Interviewer: How does a small helical protein grip a surface where aromatic rings sit among histidines and acidic side chains, spread over loops and strands? That is the problem posed by this site on a Rieske domain-containing protein from the TACK group.

The target, possibly one domain of the full protein, is: MAWKKIAEKNAIASGKGREFKIDGKRIAVFNQDGFHALDALCVHQDGSIAPGKLDGDIVECPLHFWHYNIKTGELIDYLKDVKLQKYEVQVKDDGIYVDV

The starting minibinder is: GARRAVRRVARAMREGRATRREILRAAMGIVRDLFDRGESNDAIERIARALRRELPTDTPRNARIVRDILDDYEFILRVRRAAARERSRARRRR

Here is the predicted structure of the unmutated complex.
Amino acid sequence: MAWKKIAEKNAIASGKGREFKIDGKRIAVFNQDGFHALDALCVHQDGSIAPGKLDGDIVECPLHFWHYNIKTGELIDYLKDVKLQKYEVQVKDDGIYVDV
Amino acid sequence: GARRAVRRVARAMREGRATRREILRAAMGIVRDLFDRGESNDAIERIARALRRELPTDTPRNARIVRDILDDYEFILRVRRAAARERSRARRRR
Repeated sequence: MAWKKIAEKNAIASGKGREFKIDGKRIAVFNQDGFHALDALCVHQDGSIAPGKLDGDIVECPLHFWHYNIKTGELIDYLKDVKLQKYEVQVKDDGIYVDV
Repeated sequence: GARRAVRRVARAMREGRATRREILRAAMGIVRDLFDRGESNDAIERIARALRRELPTDTPRNARIVRDILDDYEFILRVRRAAARERSRARRRR
């Protein structure tokens, strides 16, 4: 694992998510009650949750309307024990870092 | 019940006032409710068949919405059935 700078501190507006490509991985980073990073691809693997609408800790995939907890990566509906990979995030003076 | 919910989705589609998003959310709500109640995979499949039978495909828009709903139901069933097969295999290996 290694910490990678992904963006400047203000690159992700409050209440929004943004997708970054880091070491070949597509990672969604959300600025909602802190910074939270998950694999960007919905379990269908046909679209990103990063631009999805946030309601508290819950993001809605814009393609299929499935719901994930951004703090844990857990899929909220339809299937048990399904979860997106979560990555640690650290905000430093010079930017946002993700441990990939 | 679930069959009454299927008919409500069909009616909403025929009336033409609901958005694609609202229709998909309603149809996925049916399977979410079945899941929350612990219903069987066969129960979910029966609802998928009812949706296929009863939802209108009279326009390209409606046909696409029905295809999207049924693809999601099929995906859910596929994953759930694979998990059930793994549990059976694990028990036999003991």

Designer: It has to cover the nonpolar surface while accommodating the polar groups nearby, and this binder faces the site with helices 2 and 4. All structures and binding outcomes here are computed, and none comes from an assay.

Interviewer: Take the start as the current lead. True or false: p.Val79Ile changes binding very little.

Designer: True, as predicted. Either side chain on helix 4 rests against target Leu79, so the extra carbon finds no new partner. A few contacts shift elsewhere without net effect, and the start remains the lead.

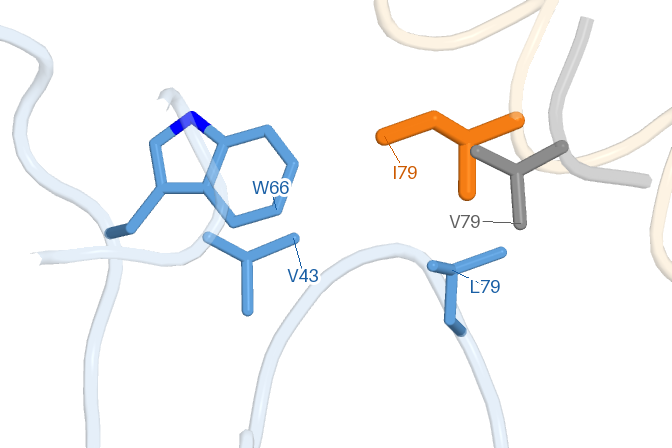
The p.Val79Ile site, with the old side chain gray, the new one orange, and target Val43, Trp66 and Leu79 blue. In every panel, a dashed line is a polar contact in that particular model; only those that persist from model to model count as bonds in the text.

Interviewer: Is the interaction likely to be reinforced by p.Arg21Gly, p.Phe35Tyr and p.Phe75Trp together?

Designer: No, it is predicted to stay as it is. On helix 2, Gly21 gives up a salt bridge to target Glu60, while Tyr35 adds a hydrogen bond to the backbone of target Leu79. On helix 4, Trp75 covers target Val43, His44 and Trp66 just as phenylalanine does. Gains and losses may cancel, and the variant is set aside.

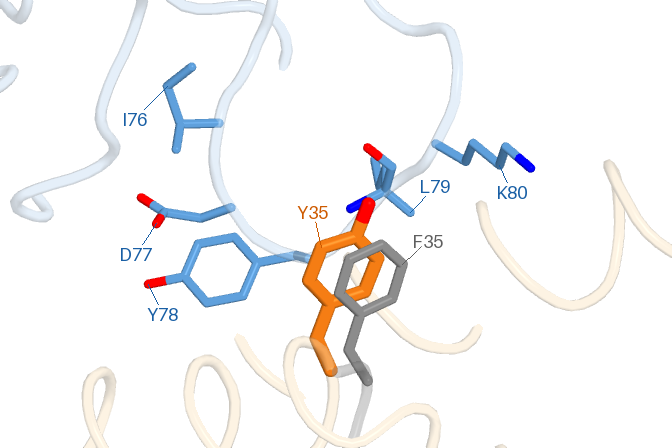
The p.Phe35Tyr site with target Asp77, Tyr78, Leu79 and Lys80.

Interviewer: Is combining p.Arg25Tyr, p.Phe35Trp and p.Phe75His harmful or helpful to the complex?

Designer: Harmful, by prediction. The variant cannot be placed reliably on the target, so its contacts are unknown. In the lead, Arg25 pairs with target Glu60, and both phenylalanines cover largely nonpolar surface. A polar histidine may suit that job poorly, but no single mutation can be blamed.

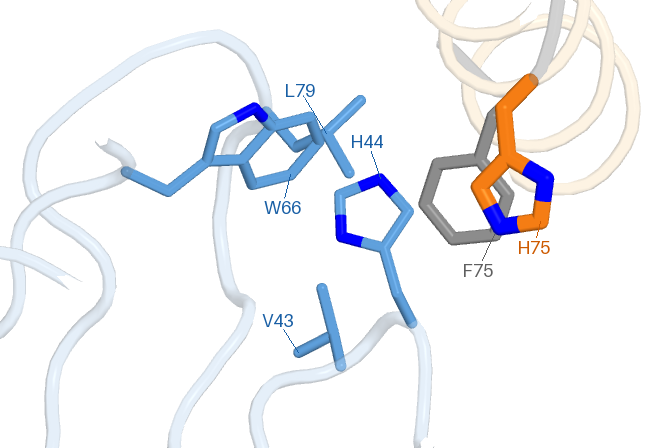
The p.Phe75His site, with the variant laid onto the earlier design's pose, beside target Val43, His44, Trp66 and Leu79.

Interviewer: True or false: p.Ala63Arg makes little difference against the current lead.

Designer: True, in the model. This helix 4 position has no lasting contact with the target as either residue, so the added charge lacks a partner there. The start still leads.

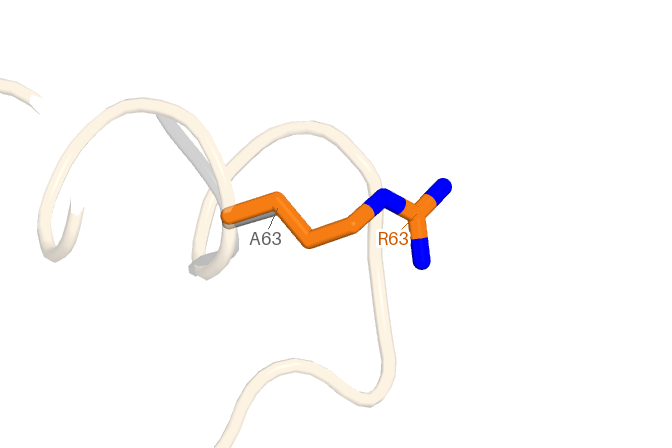
The p.Ala63Arg site, with the old binder laid onto the new pose and no target residue close enough to draw.

Interviewer: Is p.Arg32Gln likely to reinforce the interaction?

Designer: Yes, the predicted gain is large, and this variant becomes the current lead. Arg32 on helix 2 forms a salt bridge with target Asp77 and a hydrogen bond with target Tyr78. The shorter, neutral Gln32 simply lies against Tyr78. Elsewhere, binder Asp72 gains a hydrogen bond to target Trp66, and binder Arg20 gains one to the backbone of target Leu63, although binder Val31 and Phe35 lose some packing. My inference is that removing the long arginine lets the helices settle more favorably, outweighing the lost salt bridge.

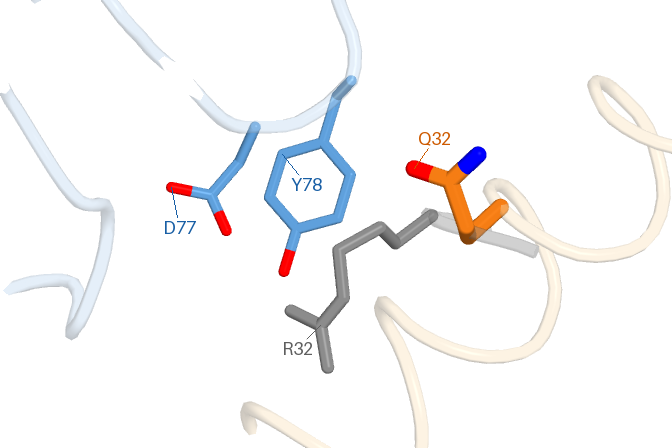
The p.Arg32Gln site with target Asp77 and Tyr78.

Interviewer: Does p.Asp72Thr help or harm the complex?

Designer: It is predicted to harm it severely. Asp72 on helix 4 hydrogen-bonds to target His44, His64 and Trp66, and of these Thr72 keeps only the bond to His44. A carboxylate can accept hydrogen bonds from several ring NH groups at once, which a lone hydroxyl probably cannot match. Binder Arg20 and Arg21 also lose their polar links to the target.

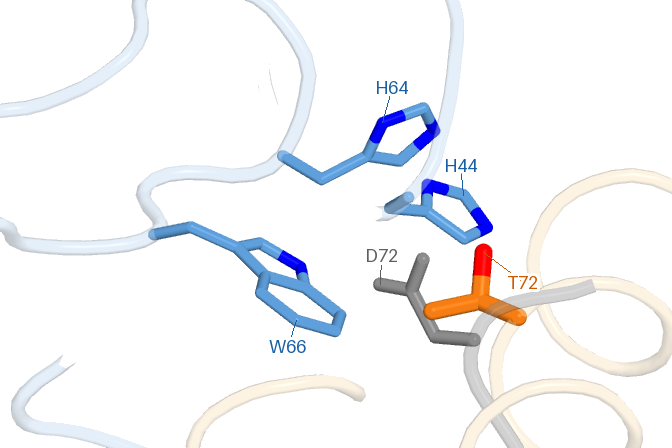
The p.Asp72Thr site with target His44, His64 and Trp66.

Interviewer: True or false: p.Leu24Met, p.Arg25Leu and p.Arg78Gly together change binding very little.

Designer: False; predicted binding improves, and all three are carried forward. On helix 2, Met24 keeps leucine's contact with target Phe65, while Leu25 replaces arginine's hydrogen bond to the Phe65 backbone with nonpolar packing. Gly78 on helix 4 does not engage the target. Binder Gln32 also gains a hydrogen bond to the backbone of target Tyr78. A more hydrophobic surround for Phe65 is a plausible reason, but the credit belongs to the set.

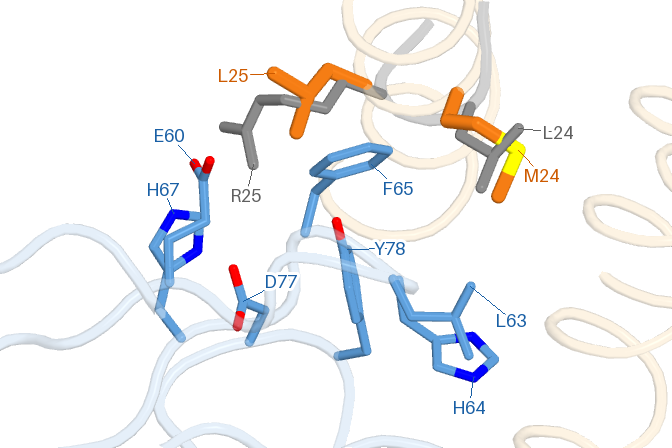
The p.Arg25Leu and p.Leu24Met sites with target residues including Glu60, His64 and Phe65.

Interviewer: Would p.Phe35Ile be likely to strengthen the interaction?

Designer: Yes, it is modelled as stronger, and this becomes the current lead. By this stage Phe35 touches only target Lys80, whereas Ile35 meets target Tyr78. The compact, branched side chain seems to fit better beside that ring, joining binder Met28, Val31 and Gln32 along one face of helix 2.

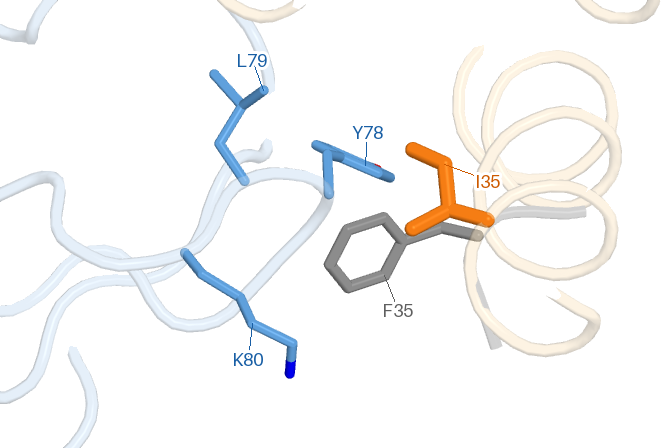
The p.Phe35Ile site with target Tyr78, Leu79 and Lys80.

Interviewer: Are p.Met24Tyr, p.Asp36Asn and p.Glu74Asp jointly harmful or helpful?

Designer: Very harmful, the prediction says. Tyr24 keeps contact with target Phe65 and adds hydrogen bonds to target Trp66 and the His64 backbone, but binder Asp72 loses its own bond to Trp66. The tyrosine may be intruding on the aspartate's network. Binder positions 36 and 74 have no stable target contact, though indirect effects from them cannot be excluded.

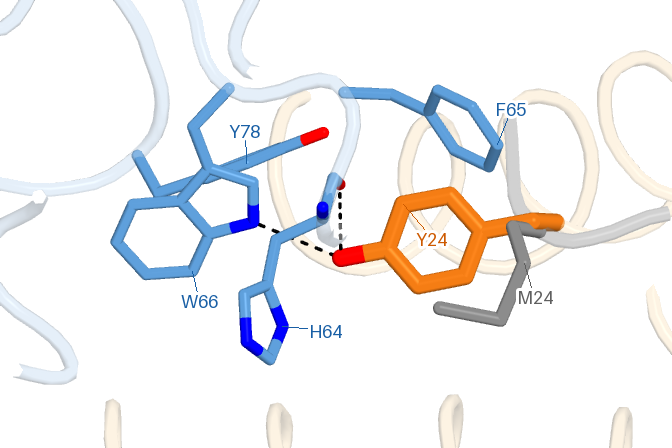
The p.Met24Tyr site with target His64, Phe65, Trp66 and Tyr78.

Interviewer: True or false: p.Asp72Ser leaves binding close to that of the current lead.

Designer: False; computed binding deteriorates. Ser72 only grazes target His44, His64 and Trp66, where aspartate makes hydrogen bonds. As with threonine, a small neutral alcohol appears to lack the reach and the acceptor atoms for this cluster.

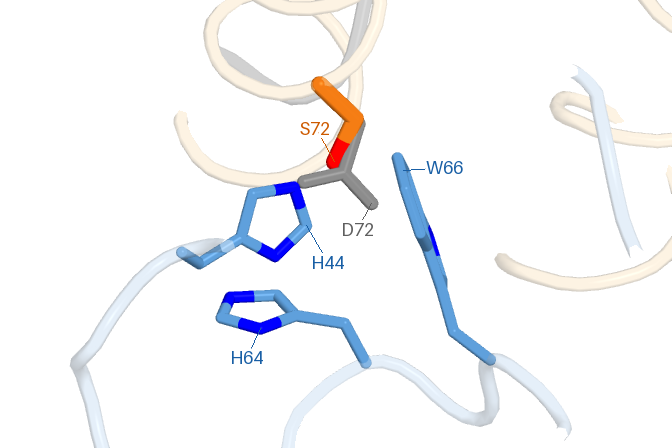
The p.Asp72Ser site with target His44, His64 and Trp66.

Interviewer: Is the interaction likely to be reinforced by p.Arg8Glu?

Designer: No, it is expected to stay much the same. Position 8 on helix 1 holds no target contact with either charge, and the lead keeps its arginine.

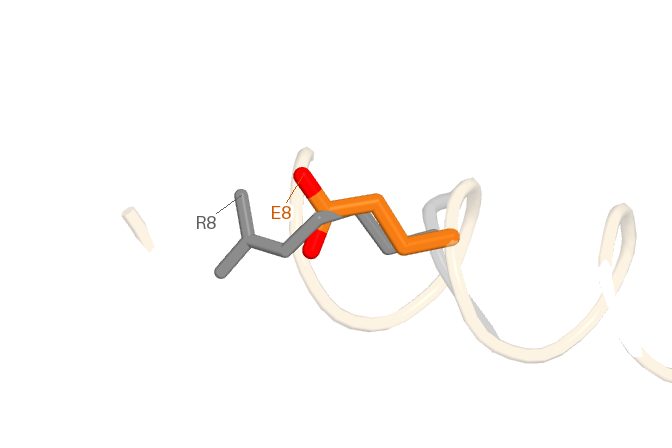
The p.Arg8Glu site, with no target residue near enough to draw.

Interviewer: Is p.Gln32Tyr harmful or helpful?

Designer: Harmful, in the model. Tyr32 still leans on target Tyr78 but loses glutamine's hydrogen bond to that residue's backbone. Contact between the rings apparently cannot replace a well-placed amide.

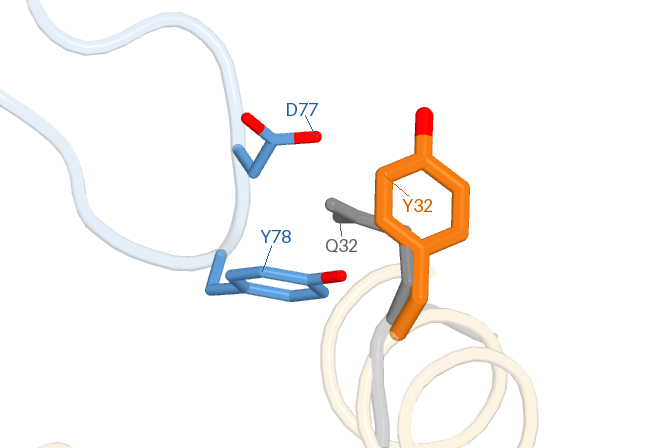
The p.Gln32Tyr site with target Asp77 and Tyr78.

Interviewer: True or false: combining p.Arg21His, p.Met24Val and p.Val31Ile hardly alters binding.

Designer: True, as computed, so the lead stands. His21 has a hydrogen bond to target Glu60 in place of the salt bridge, Val24 still meets target Phe65, and Ile31 still meets target Tyr78. Each replacement roughly preserves its predecessor's role, which may explain the tolerance.

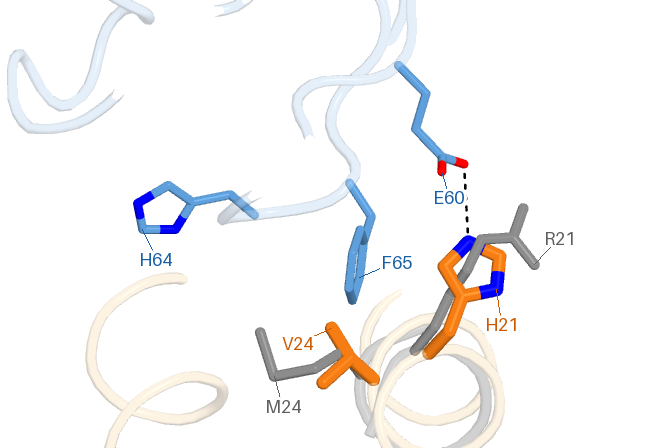
The p.Arg21His and p.Met24Val sites with target Glu60, His64 and Phe65.

Interviewer: Is p.Ala18Gly likely to strengthen the interaction?

Designer: No, predicted binding is about level. This binder loop residue has no persistent target contact with or without its methyl group, and alanine stays.

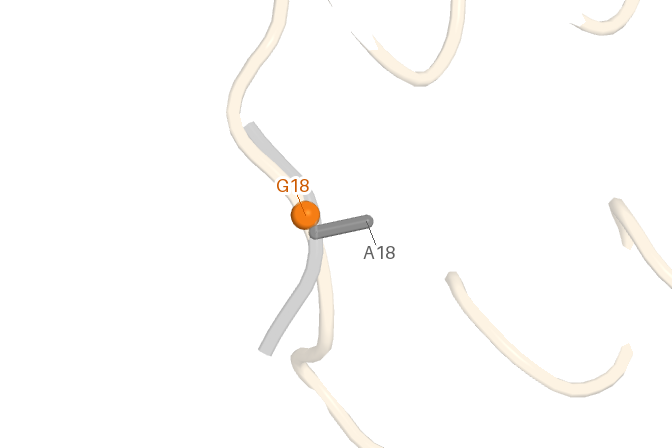
The p.Ala18Gly site, with no target residue within drawing range.

Interviewer: Does p.Met24Trp help or harm the complex?

Designer: It is predicted to harm it. Trp24 retains contact with target Phe65, reaches target His64 and hydrogen-bonds to its backbone, so the contacts alone do not explain the decline. Together with the tyrosine variant, it suggests that a bulky ring fits poorly here even when it adds interactions.

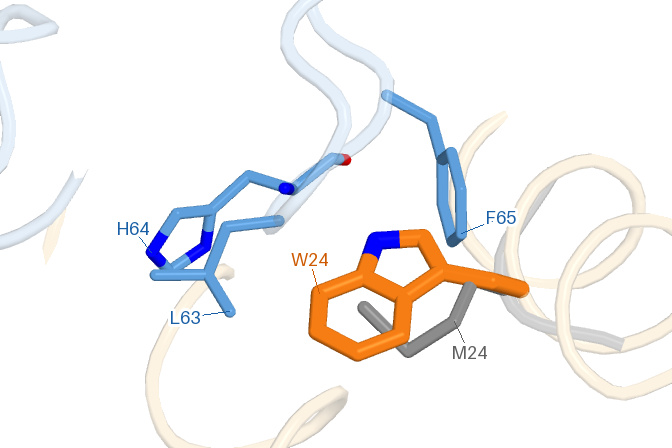
The p.Met24Trp site with target Leu63, His64 and Phe65.

Interviewer: True or false: p.Leu25Ser, p.Gln32Asp and p.Ile35Thr together have little effect on binding.

Designer: False; modelled binding deteriorates sharply. Ser25 lets go of target Phe65, and Thr35 of target Tyr78. Asp32 still touches Tyr78 but lacks the backbone hydrogen bond, and its charge may be unwelcome near target Asp77. Helix 2 loses contacts along its length, though each mutation's share is unknown.

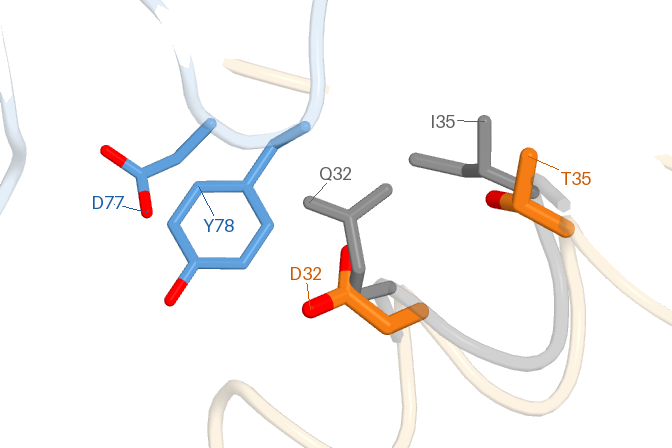
The p.Gln32Asp and p.Ile35Thr sites with target Asp77 and Tyr78.

Interviewer: Is the interaction likely to be reinforced by p.Gln32Leu?

Designer: No, it is predicted to be undermined. Leucine is close to glutamine in size and also sits against target Tyr78, but its side chain cannot hydrogen-bond to the backbone. That again points to the amide as the useful feature.

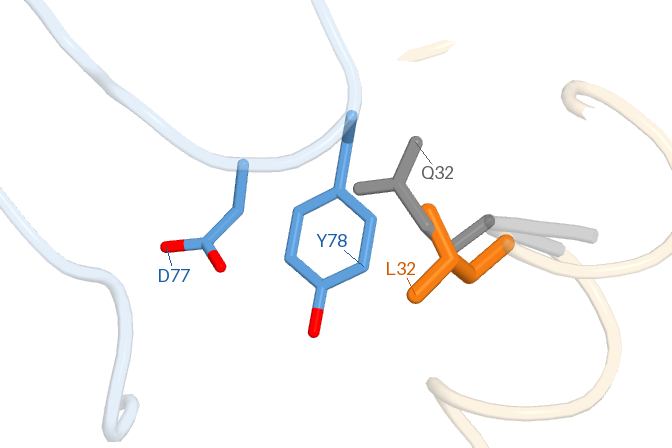
The p.Gln32Leu site with target Asp77 and Tyr78.

Interviewer: Is p.Ala26Gly harmful or helpful?

Designer: Neither; the prediction is roughly neutral. Position 26 is on helix 2, but neither residue engages the target. Glycine generally destabilizes helices, yet no clear cost shows here. The lead is unchanged.

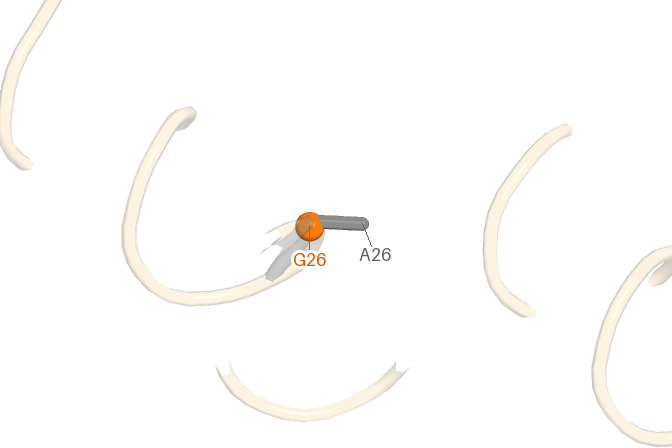
The p.Ala26Gly site, with no target residue close enough to show.

Interviewer: True or false: compared with the current lead, p.Ile76Tyr changes binding very little.

Designer: False; predicted binding weakens. Ile76 on helix 4 nestles among target Trp66, Tyr78 and Leu79, and Tyr76 loses the Trp66 contact. Binder Val31 also parts from Tyr78, and binder Gln32 loses its backbone hydrogen bond there. The larger ring may be nudging helix 2 out of place.

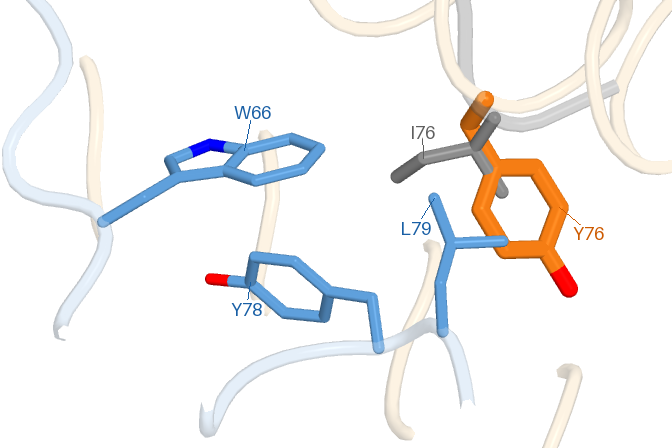
The p.Ile76Tyr site with target Trp66, Tyr78 and Leu79.

Interviewer: Which variant ranks best overall?

Designer: The one carrying p.Leu24Met, p.Arg25Leu, p.Arg32Gln, p.Phe35Ile and p.Arg78Gly. It is predicted to bind far better than the start, and its interface is modelled with confidence.

Its sequence is: GARRAVRRVARAMREGRATRREIMLAAMGIVQDLIDRGESNDAIERIARALRRELPTDTPRNARIVRDILDDYEFILGVRRAAARERSRARRRR

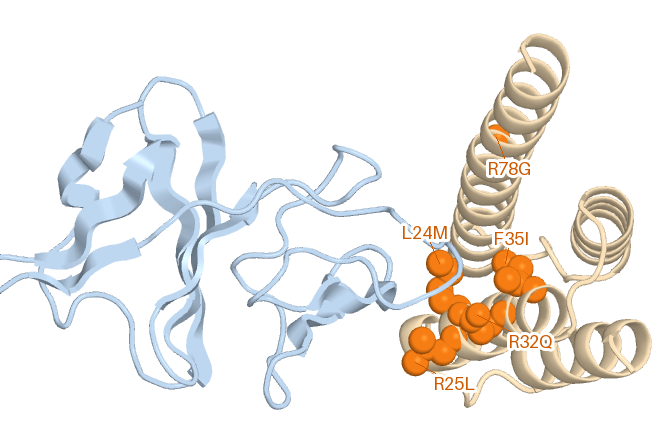
The whole final complex, with the target pale blue, the binder pale orange and side chains that differ from the start as orange spheres.

Interviewer: What does this target want from a binder?

Designer: The predictions favor precise polar anchors set within moderately sized hydrophobic side chains. The anchors are binder Asp72, whose carboxylate engages target His44, His64 and Trp66, and binder Gln32, whose amide reaches the backbone of target Tyr78.

On helix 2, they favor nonaromatic hydrophobic residues at 24 and 25 against target Phe65, and at 28, 31 and 35 around target Tyr78. Binder Arg20 and Arg21 add polar links to the target's Leu63 backbone and Glu60, though Arg21 appears replaceable. On helix 4, Phe75 and Ile76 cover target Trp66 and Leu79, with Val79 and Arg80 alongside.

The predictions disfavor small alcohols at binder position 72, bulky rings at 24 or 76, and arginine, tyrosine or leucine at 32, as well as making 25, 32 and 35 short and polar together. Single mutations away from the interface offer little, and an extra salt bridge or hydrogen bond seems worthwhile only when the surrounding fit survives.